Client: The target is the lysozyme inhibitor LprI-like N-terminal domain-containing protein: MRLINQRFPSLSPQDIRQHYNDCDSGVTPSMKICASYHWEKEDIRLNRLYARSMEKAKEMGFETLLVQAQRAWLTYRDAVCLYEGQIGTGGGAYEGLYMLSCMETLTKERADHLAADLRE

The starting antibody Fv is: VH: QVQLQQSGPRLVRPSQTLSLTCAISGDSVNNGSAVWSWIRQSPSRGLEWLGRTFFFKKWSNKYAVSVESRITVNPDTSRNQFTLQLNSVTPEDTALYYCARTDGANRISDGFDYWGQGTLVTVSS VL: QSALTQPASVSGSPGQSITISCTGTSSDIGYFDGVHWYQQHPDKAPKVLLYEVSKRPSGVSSRFSGSKSGNTASLTISGLQAEDQADYHCQSLDRNLALVFGGGTKLTVL

Predicted starting complex, target first:
């Protein structure tokens, strides 16, 4: 969980791990840690599945199409989740609880799609 | 401007349930960036946080350990308010009760930026 | 649970600076920078004065400043005025996400 540690640089990794499942504490920083943790889990899973998908695409000669699809998806994800962070907070462009929850959801959906293409 | 208006009875008998209401104007109880709390104040204990309710994709509650077996905090979106119920009260529950808001999105992550006017509740036989 | 210790009372003359301390009994006060200060005049609800150690809400005078060092948070009031006479409460968040208030400090302006 290296990305989450970079998001909360003033906390030790042990302190961050303490809040991985504080998803309903009512304390915004701990809920953001929970959302960031679950997003990073899906991101790790997505990267693993993308690497396997790239191996298959290279064997078939279609690696450029997969790169283009993934870049378009990243742009879409970032735009949608920025928007949802805004409507969830009423303003401000920053890592909000709504933005992080959206990132988890869309990253999970993309990982599930790649897994299905690989018949996993 | 956010305003919190409290109401409820001021005298409760031991073993009964204390019930208070906090009506909200200038904000919504289901505002996903806000947390709604009850706090009490007494000469012997000072200020004491009791519990909160908030909406993030679903309703969630958190209560202070000292009262968690007796307390319920409920939102009411149709009336734009939230309530405190504290069961099985004793004279030690005599206090000035406040409702309060936390702005969870941008400014005060666990502090209280707006407070109700206070309700003095006496628990006496 | 962590207790927060504040002096029971402090006093000062108009124009002076005073400092109110808030000391935890554990090694960590203000988890997530969760140290807040409230001003409470007689028969009034508390009003947020400082949040997240040193941040001032809109409308709060720059005469109020805050800091944290080790296990102690401090509220400093400079240019003391008669209307500053009130009770002052600190609040802290601990590592278990418990919300704890100090016992309060009565400030008297002489």
């Amino acid at each position: 969980m290296r990305l989450i540690n970079q998001r909360f640089p003033s906390l030790s990794p042990q302190d961050i791990r303490q809040h991985y499942n504080d998803c309903d504490s009512g304390v915004t920083p701990s809920m953001k840690i929970c959302a960031s943790y679950h997003w990073e889990k899906e991101d790790i899973r997505l990267n693993r599945l993308y690497a396997r998908s790239m191996e298959k695409a290279k064997e078939m000669g279609f690696e450029t199409l997969l790169v283009q699809a993934q870049r378009a998806w990243l742009t879409y994800r970032d735009a949608v989740c920025l928007y949802e962070g805004q409507i969830g907070t009423g303003g401000g462009a920053y890592e909000g609880l709504y933005m992080l929850s959206c990132m988890e959801t869309l990253t999970k959906e993309r990982a599930d799609h790649l897994a299905a293409d690989l018949r996993e | 401007q956010v305003q919190l208006q409290q109401s409820g009875p001021r005298l409760v008998r031991p073993s009964q349930t204390l019930s208070l209401t906090c009506a909200i104007s200038g904000d919504s109880v289901n505002n996903g960036s806000a947390v709604w709390s009850w706090i009490r104040q007494s000469p012997s204990r000072g200020l004491e946080w009791l519990g909160r309710t908030f909406f993030f994709k679903k309703w969630s509650n958190k209560y202070a350990v000292s009262v968690e077996s007796r307390i319920t905090v409920n939102p009411d979106t149709s009336r734009n308010q939230f309530t405190l119920q504290l069961n099985s009260v004793t004279p030690e529950d005599t206090a000035l009760y406040y409702c309060a808001r936390t702005d969870g999105a941008n400014r005060i992550s666990d502090g209280f930026d707006y407070w109700g006017q206070g309700t003095l509740v006496t628990v006496s036989s | 649970q962590s207790a927060l210790t504040q002096p029971a009372s402090v006093s000062g003359s108009p124009g002076q600076s005073i400092t109110i301390s808030c000391t935890g009994t554990s090694s960590d006060i203000g988890y997530f920078d969760g140290v807040h200060w409230y001003q409470q005049h007689p028969d009034k609800a508390p009003k947020v004065l400082l949040y997240e150690v040193s941040k001032r809400p809109s409308g709060v005078s720059s005469r109020f400043s805050g800091s944290k060092s080790g296990n102690t948070a401090s509220l400093t009031i400079s240019g003391l005025q008669a209307e500053d006479q009130a009770d002052y409460h600190c609040q802290s968040l601990d590592r278990n996400l418990a919300l704890v208030f100090g016992g309060g400090t009565k400030l008297t302006v002489l």

Consultant: All the structures and binding effects here are predictions from modelled interfaces, not measurements.

Client: Numbering each chain sequentially, is heavy-chain G32P harmful or helpful?

Consultant: Neither, the predictions suggest. In CDR-H1, glycine grazes target Y98 and proline rests against it, but the added contact brings no clear benefit. The starting design remains the current lead.

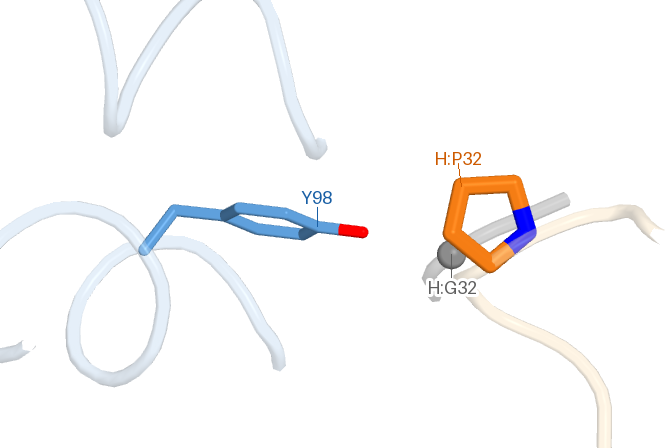
Heavy-chain G32P beside target Y98, with the old side chain gray, the new one orange and target residues blue. Here and below, any dashes link polar atoms that lie close in one sampled model; the text counts only contacts that most of the models share.

Client: Does heavy-chain S60P leave binding intact?

Consultant: No, it impairs predicted binding. This CDR-H2 serine lightly touches target D24, while the proline variant cannot be placed reliably on the target. Proline restricts the backbone and removes its amide hydrogen, which may distort this region.

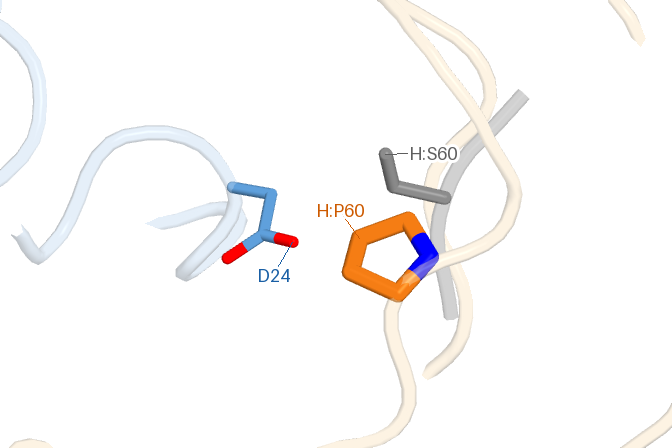
Heavy-chain S60P beside target D24.

Client: Does light-chain Y31F+F32L give better affinity than the current lead has?

Consultant: No, far poorer predicted affinity. In CDR-L1, Y31 lies against target H19 and hydrogen-bonds to it, while F32 covers target L11, V27, P29, S30 and I33. The variant has no dependable bound arrangement. Losing the hydroxyl at 31, the ring at 32, or both could be responsible.

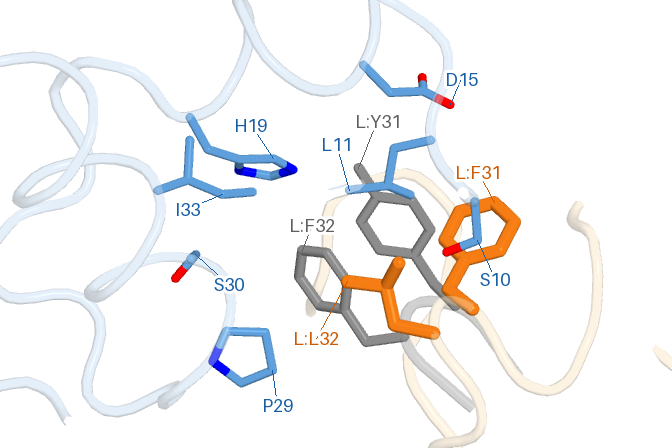
Light-chain Y31F+F32L laid onto the earlier design's pose, near target residues including L11, H19 and P29.

Client: Is light-chain N96H harmful or helpful?

Consultant: Apparently neither, as modelled. Neither side chain at this CDR-L3 position keeps hold of the target, which probably explains the tolerance. The edit is not kept.

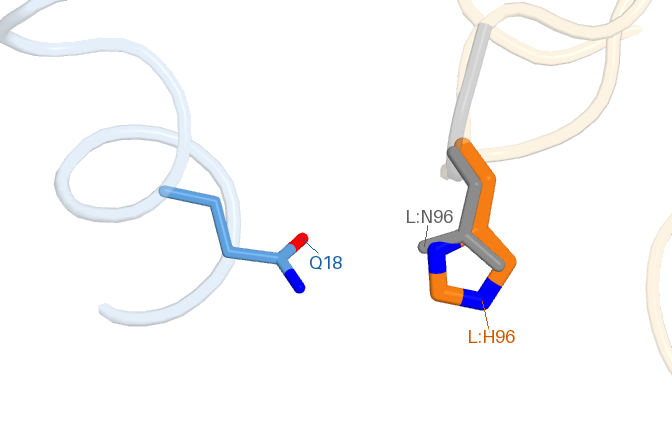
Light-chain N96H with target Q18.

Client: Does heavy-chain F56R leave binding intact?

Consultant: Yes, and it improves predicted binding, making this variant the current lead. The CDR-H2 phenylalanine sits against target M31, L97 and Y98, whereas arginine only brushes target C23, M31 and L97.

Elsewhere, heavy-chain V35 now meets target G26, and heavy-chain D110 contacts target V27 and hydrogen-bonds to the target T28 backbone. Heavy-chain K57 loses its hydrogen bond to target S101, and light-chain F32 leaves target V27 and S30. The benefit may come from this resettling more than from arginine's own contacts.

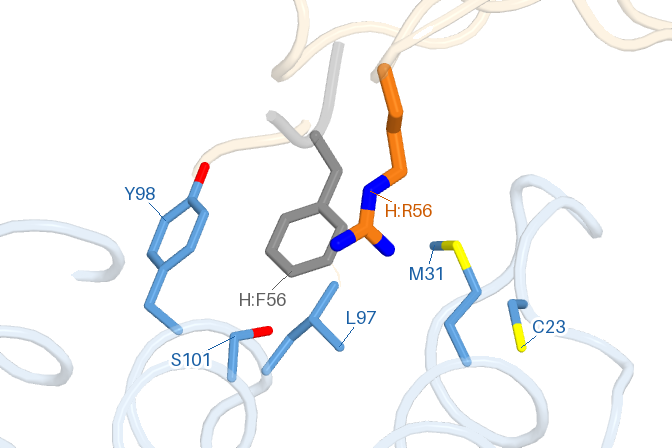
Heavy-chain F56R among target C23, M31, L97, Y98 and S101.

Client: Does heavy-chain R107H give better affinity than this new lead has?

Consultant: No, about equal predicted affinity, so arginine stays. Neither residue at this CDR-H3 position touches the target consistently, so there seems little to gain or lose.

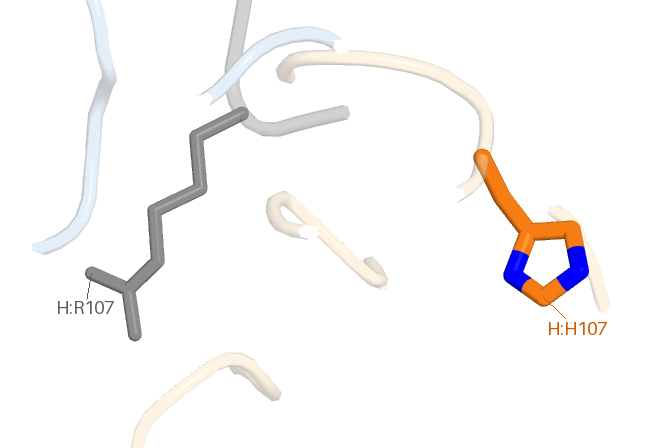
Heavy-chain R107H, with the old binder laid onto the new pose and no target residue close enough to draw.

Client: Is heavy-chain D110K harmful or helpful?

Consultant: Very harmful, by prediction. This CDR-H3 aspartate nestles against target V27 and accepts a hydrogen bond from the target T28 backbone. With lysine, no convincing complex emerges. A longer, positive side chain cannot accept that bond and probably fits poorly.

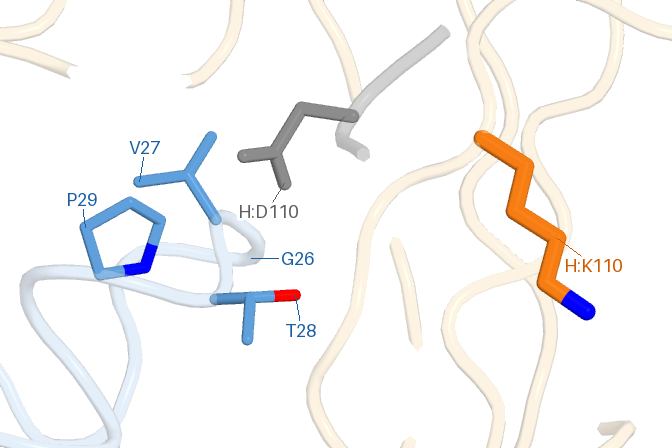
Heavy-chain D110K laid onto the earlier design's pose, beside target G26, V27, T28 and P29.

Client: Does heavy-chain S60D leave binding intact?

Consultant: No, it severely impairs modelled binding. Both serine and aspartate only skim target D24, so the contacts alone don't explain the drop. Repulsion between neighbouring negative charges is a plausible cause.

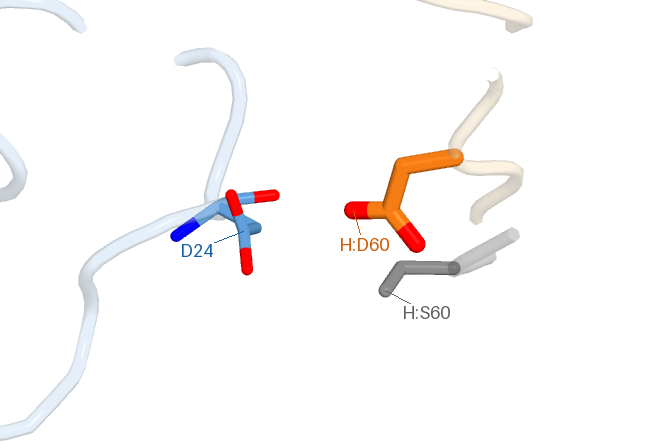
Heavy-chain S60D beside target D24.

Client: Does heavy-chain I108L + light-chain R95N improve on the current lead's affinity?

Consultant: No, expected affinity is far poorer. Heavy-chain I108, in CDR-H3, has no lasting target contact, but light-chain R95, in CDR-L3, forms a salt bridge with target D15. The variant's placement is uncertain. Neutral asparagine cannot preserve that charge pairing, making it the likelier cause, though neither edit is seen alone.

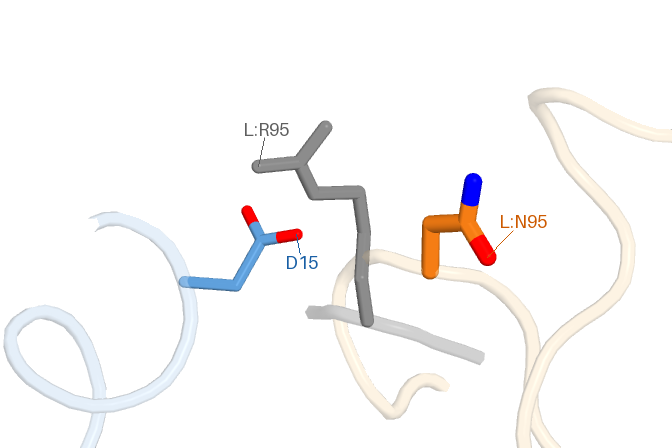
Light-chain R95N laid onto the earlier design's pose, beside target D15.

Client: Is heavy-chain R52L + light-chain L93V harmful or helpful?

Consultant: Harmful, according to the predictions. In CDR-H2, leucine gives up arginine's hydrogen bond to the target S25 backbone. In CDR-L3, the shorter valine keeps target V27 but no longer reaches target P29. Light-chain L97 also loses contact with target D22. Any of these losses could contribute.

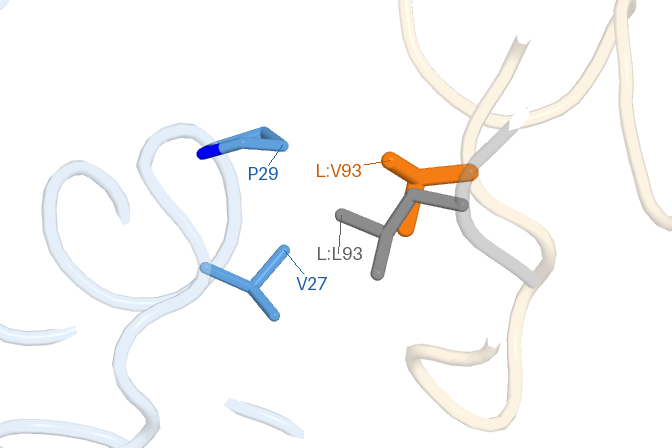
Light-chain L93V beside target V27 and P29.

Client: Does heavy-chain R52N leave binding intact?

Consultant: Yes, predicted binding is essentially untouched, and the current lead stands. The bond to target S25 disappears again. Heavy-chain F54 also loses target D24, heavy-chain D110 loses target V27, and light-chain L97 loses target D22.

Perhaps in compensation, heavy-chain R56 and K57 settle against target D24, and R56 hydrogen-bonds to target Y94. Losing the S25 bond therefore seems insufficient by itself to explain the previous variant.

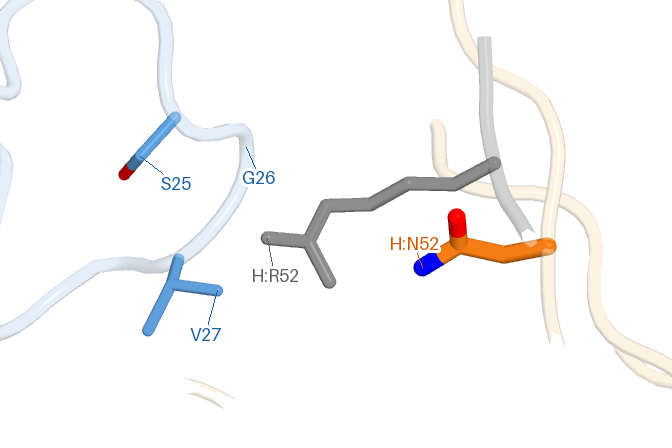
Heavy-chain R52N near target S25, G26 and V27.

Client: Does heavy-chain S60I give better affinity than the current lead has?

Consultant: Yes, better predicted affinity, so it joins heavy-chain F56R in the current lead. Isoleucine presses against target D24, which serine hardly reaches. Heavy-chain R56 also gains contact with D24 and a hydrogen bond to target Y94. Uncharged bulk may suit this spot by adding surface without aspartate's repulsion or proline's backbone constraint.

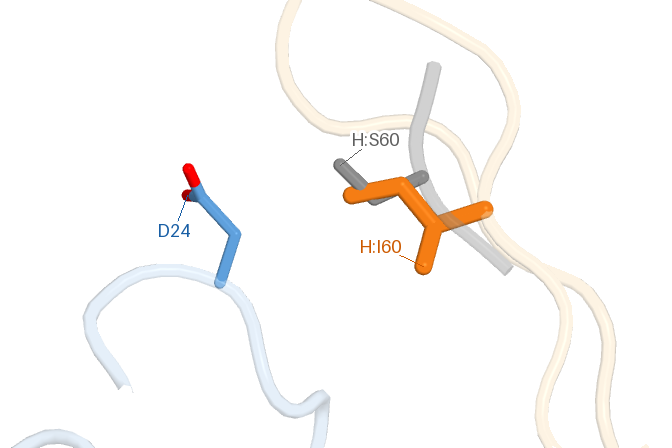
Heavy-chain S60I beside target D24.

Client: Is heavy-chain A105S+N106S harmful or helpful?

Consultant: Helpful, the predictions indicate, and both CDR-H3 edits enter the current lead. Position 105 still brushes target T89 and G92, and now A93 too. Position 106 keeps its backbone hydrogen bond to the target A93 backbone.

Heavy-chain R107 gains a hydrogen bond to the target G90 backbone, while heavy-chain I60 and D110 lose their packing against target D24 and V27, respectively. Small polar residues may help CDR-H3 lie along this glycine-rich target loop, but neither edit can be credited alone.

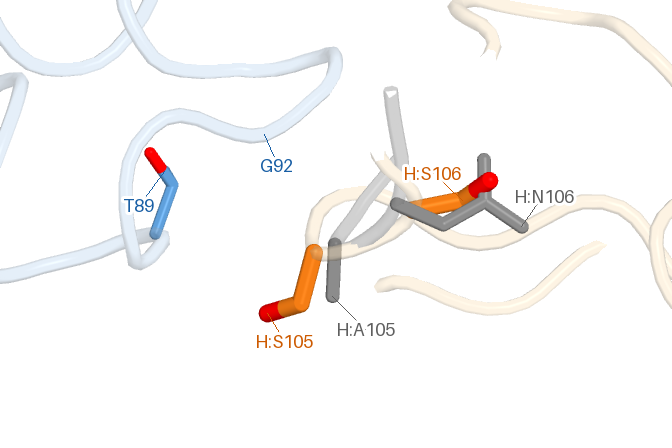
Heavy-chain A105S+N106S near target T89 and G92.

Client: Does heavy-chain D110I leave binding intact?

Consultant: No, it greatly impairs computed binding. In the current lead, the aspartate rests on target T28 and hydrogen-bonds to both its backbone and side chain. The isoleucine variant finds no reliable fit. Since lysine also fares badly, this site appears to need a compact hydrogen-bond acceptor.

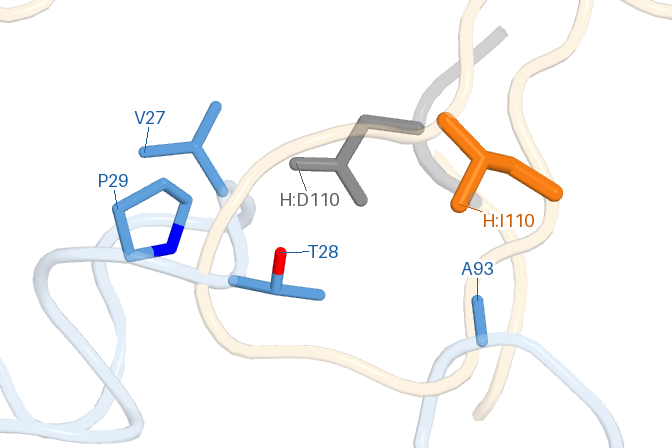
Heavy-chain D110I laid onto the earlier design's pose, near target V27, T28, P29 and A93.

Client: Does light-chain F32Y give better affinity than the current lead has?

Consultant: No, much poorer predicted affinity. Phenylalanine contacts target L11, H19 and P29. Tyrosine trades L11 for target I33 and hydrogen-bonds to H19. Meanwhile, light-chain Y31 loses its packing and hydrogen bond with H19, bonding to target D15 instead.

The light-chain G30 backbone also replaces light-chain D33 as the partner of target S10, and heavy-chain D110 regains target V27. Despite these new contacts, the added hydroxyl may be costly because it displaces its neighbour from H19.

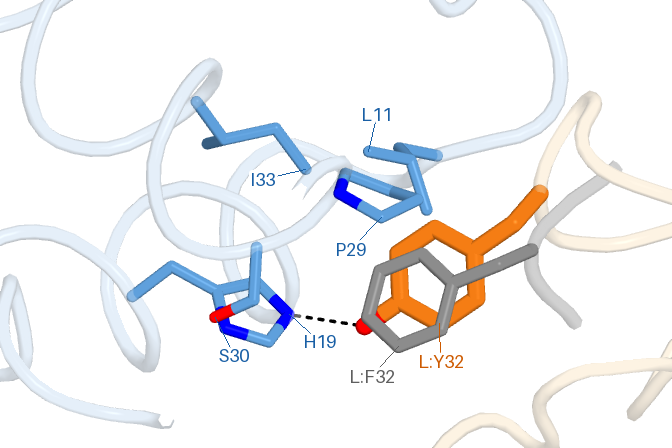
Light-chain F32Y among target L11, H19, P29, S30 and I33.

Client: Which variant is best overall?

Consultant: The one carrying heavy-chain F56R+S60I+A105S+N106S. It is predicted to bind far better than the start, with a confidently modelled interface.

Its sequence is: VH: QVQLQQSGPRLVRPSQTLSLTCAISGDSVNNGSAVWSWIRQSPSRGLEWLGRTFFRKKWINKYAVSVESRITVNPDTSRNQFTLQLNSVTPEDTALYYCARTDGSSRISDGFDYWGQGTLVTVSS VL: QSALTQPASVSGSPGQSITISCTGTSSDIGYFDGVHWYQQHPDKAPKVLLYEVSKRPSGVSSRFSGSKSGNTASLTISGLQAEDQADYHCQSLDRNLALVFGGGTKLTVL

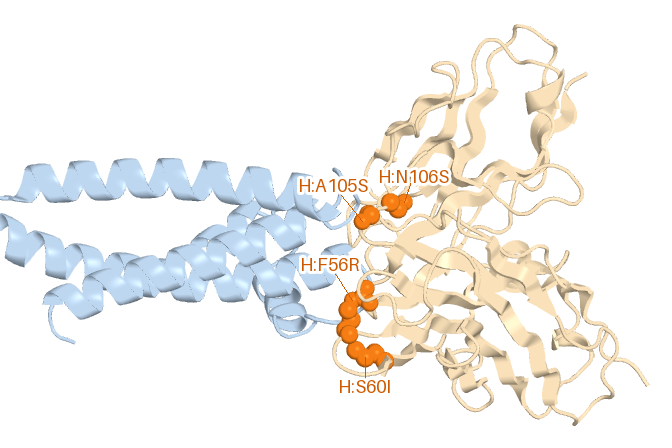
The whole final complex, with the target pale blue, the binder pale orange and side chains that differ from the start as orange spheres.

Client: What does this target want from a binder?

Consultant: In the heavy chain, the predictions favor polar partners for the target's backbone, especially aspartate at 110 against target T28. Heavy-chain G104, S106 and R107 bond along the target loop from G90 to Y94, with serines at 105 and 106 favored as a pair. In CDR-H2, F54 covers target D24 to G26, arginine at 56 reaches target D24 and Y94, and isoleucine is preferred at 60, although its own packing does not persist.

In the light chain, they favor keeping aromatic Y31 and F32 around target L11 and H19, positive R95 opposite target D15, and nonpolar L93 and L97 against target V27. Of these, only F32 is edited alone.

They argue against lysine or isoleucine at heavy-chain 110, proline or aspartate at heavy-chain 60, and tyrosine at light-chain 32. Throughout, an edit's predicted value seems to depend on how its neighbours shift as well as on what it touches itself.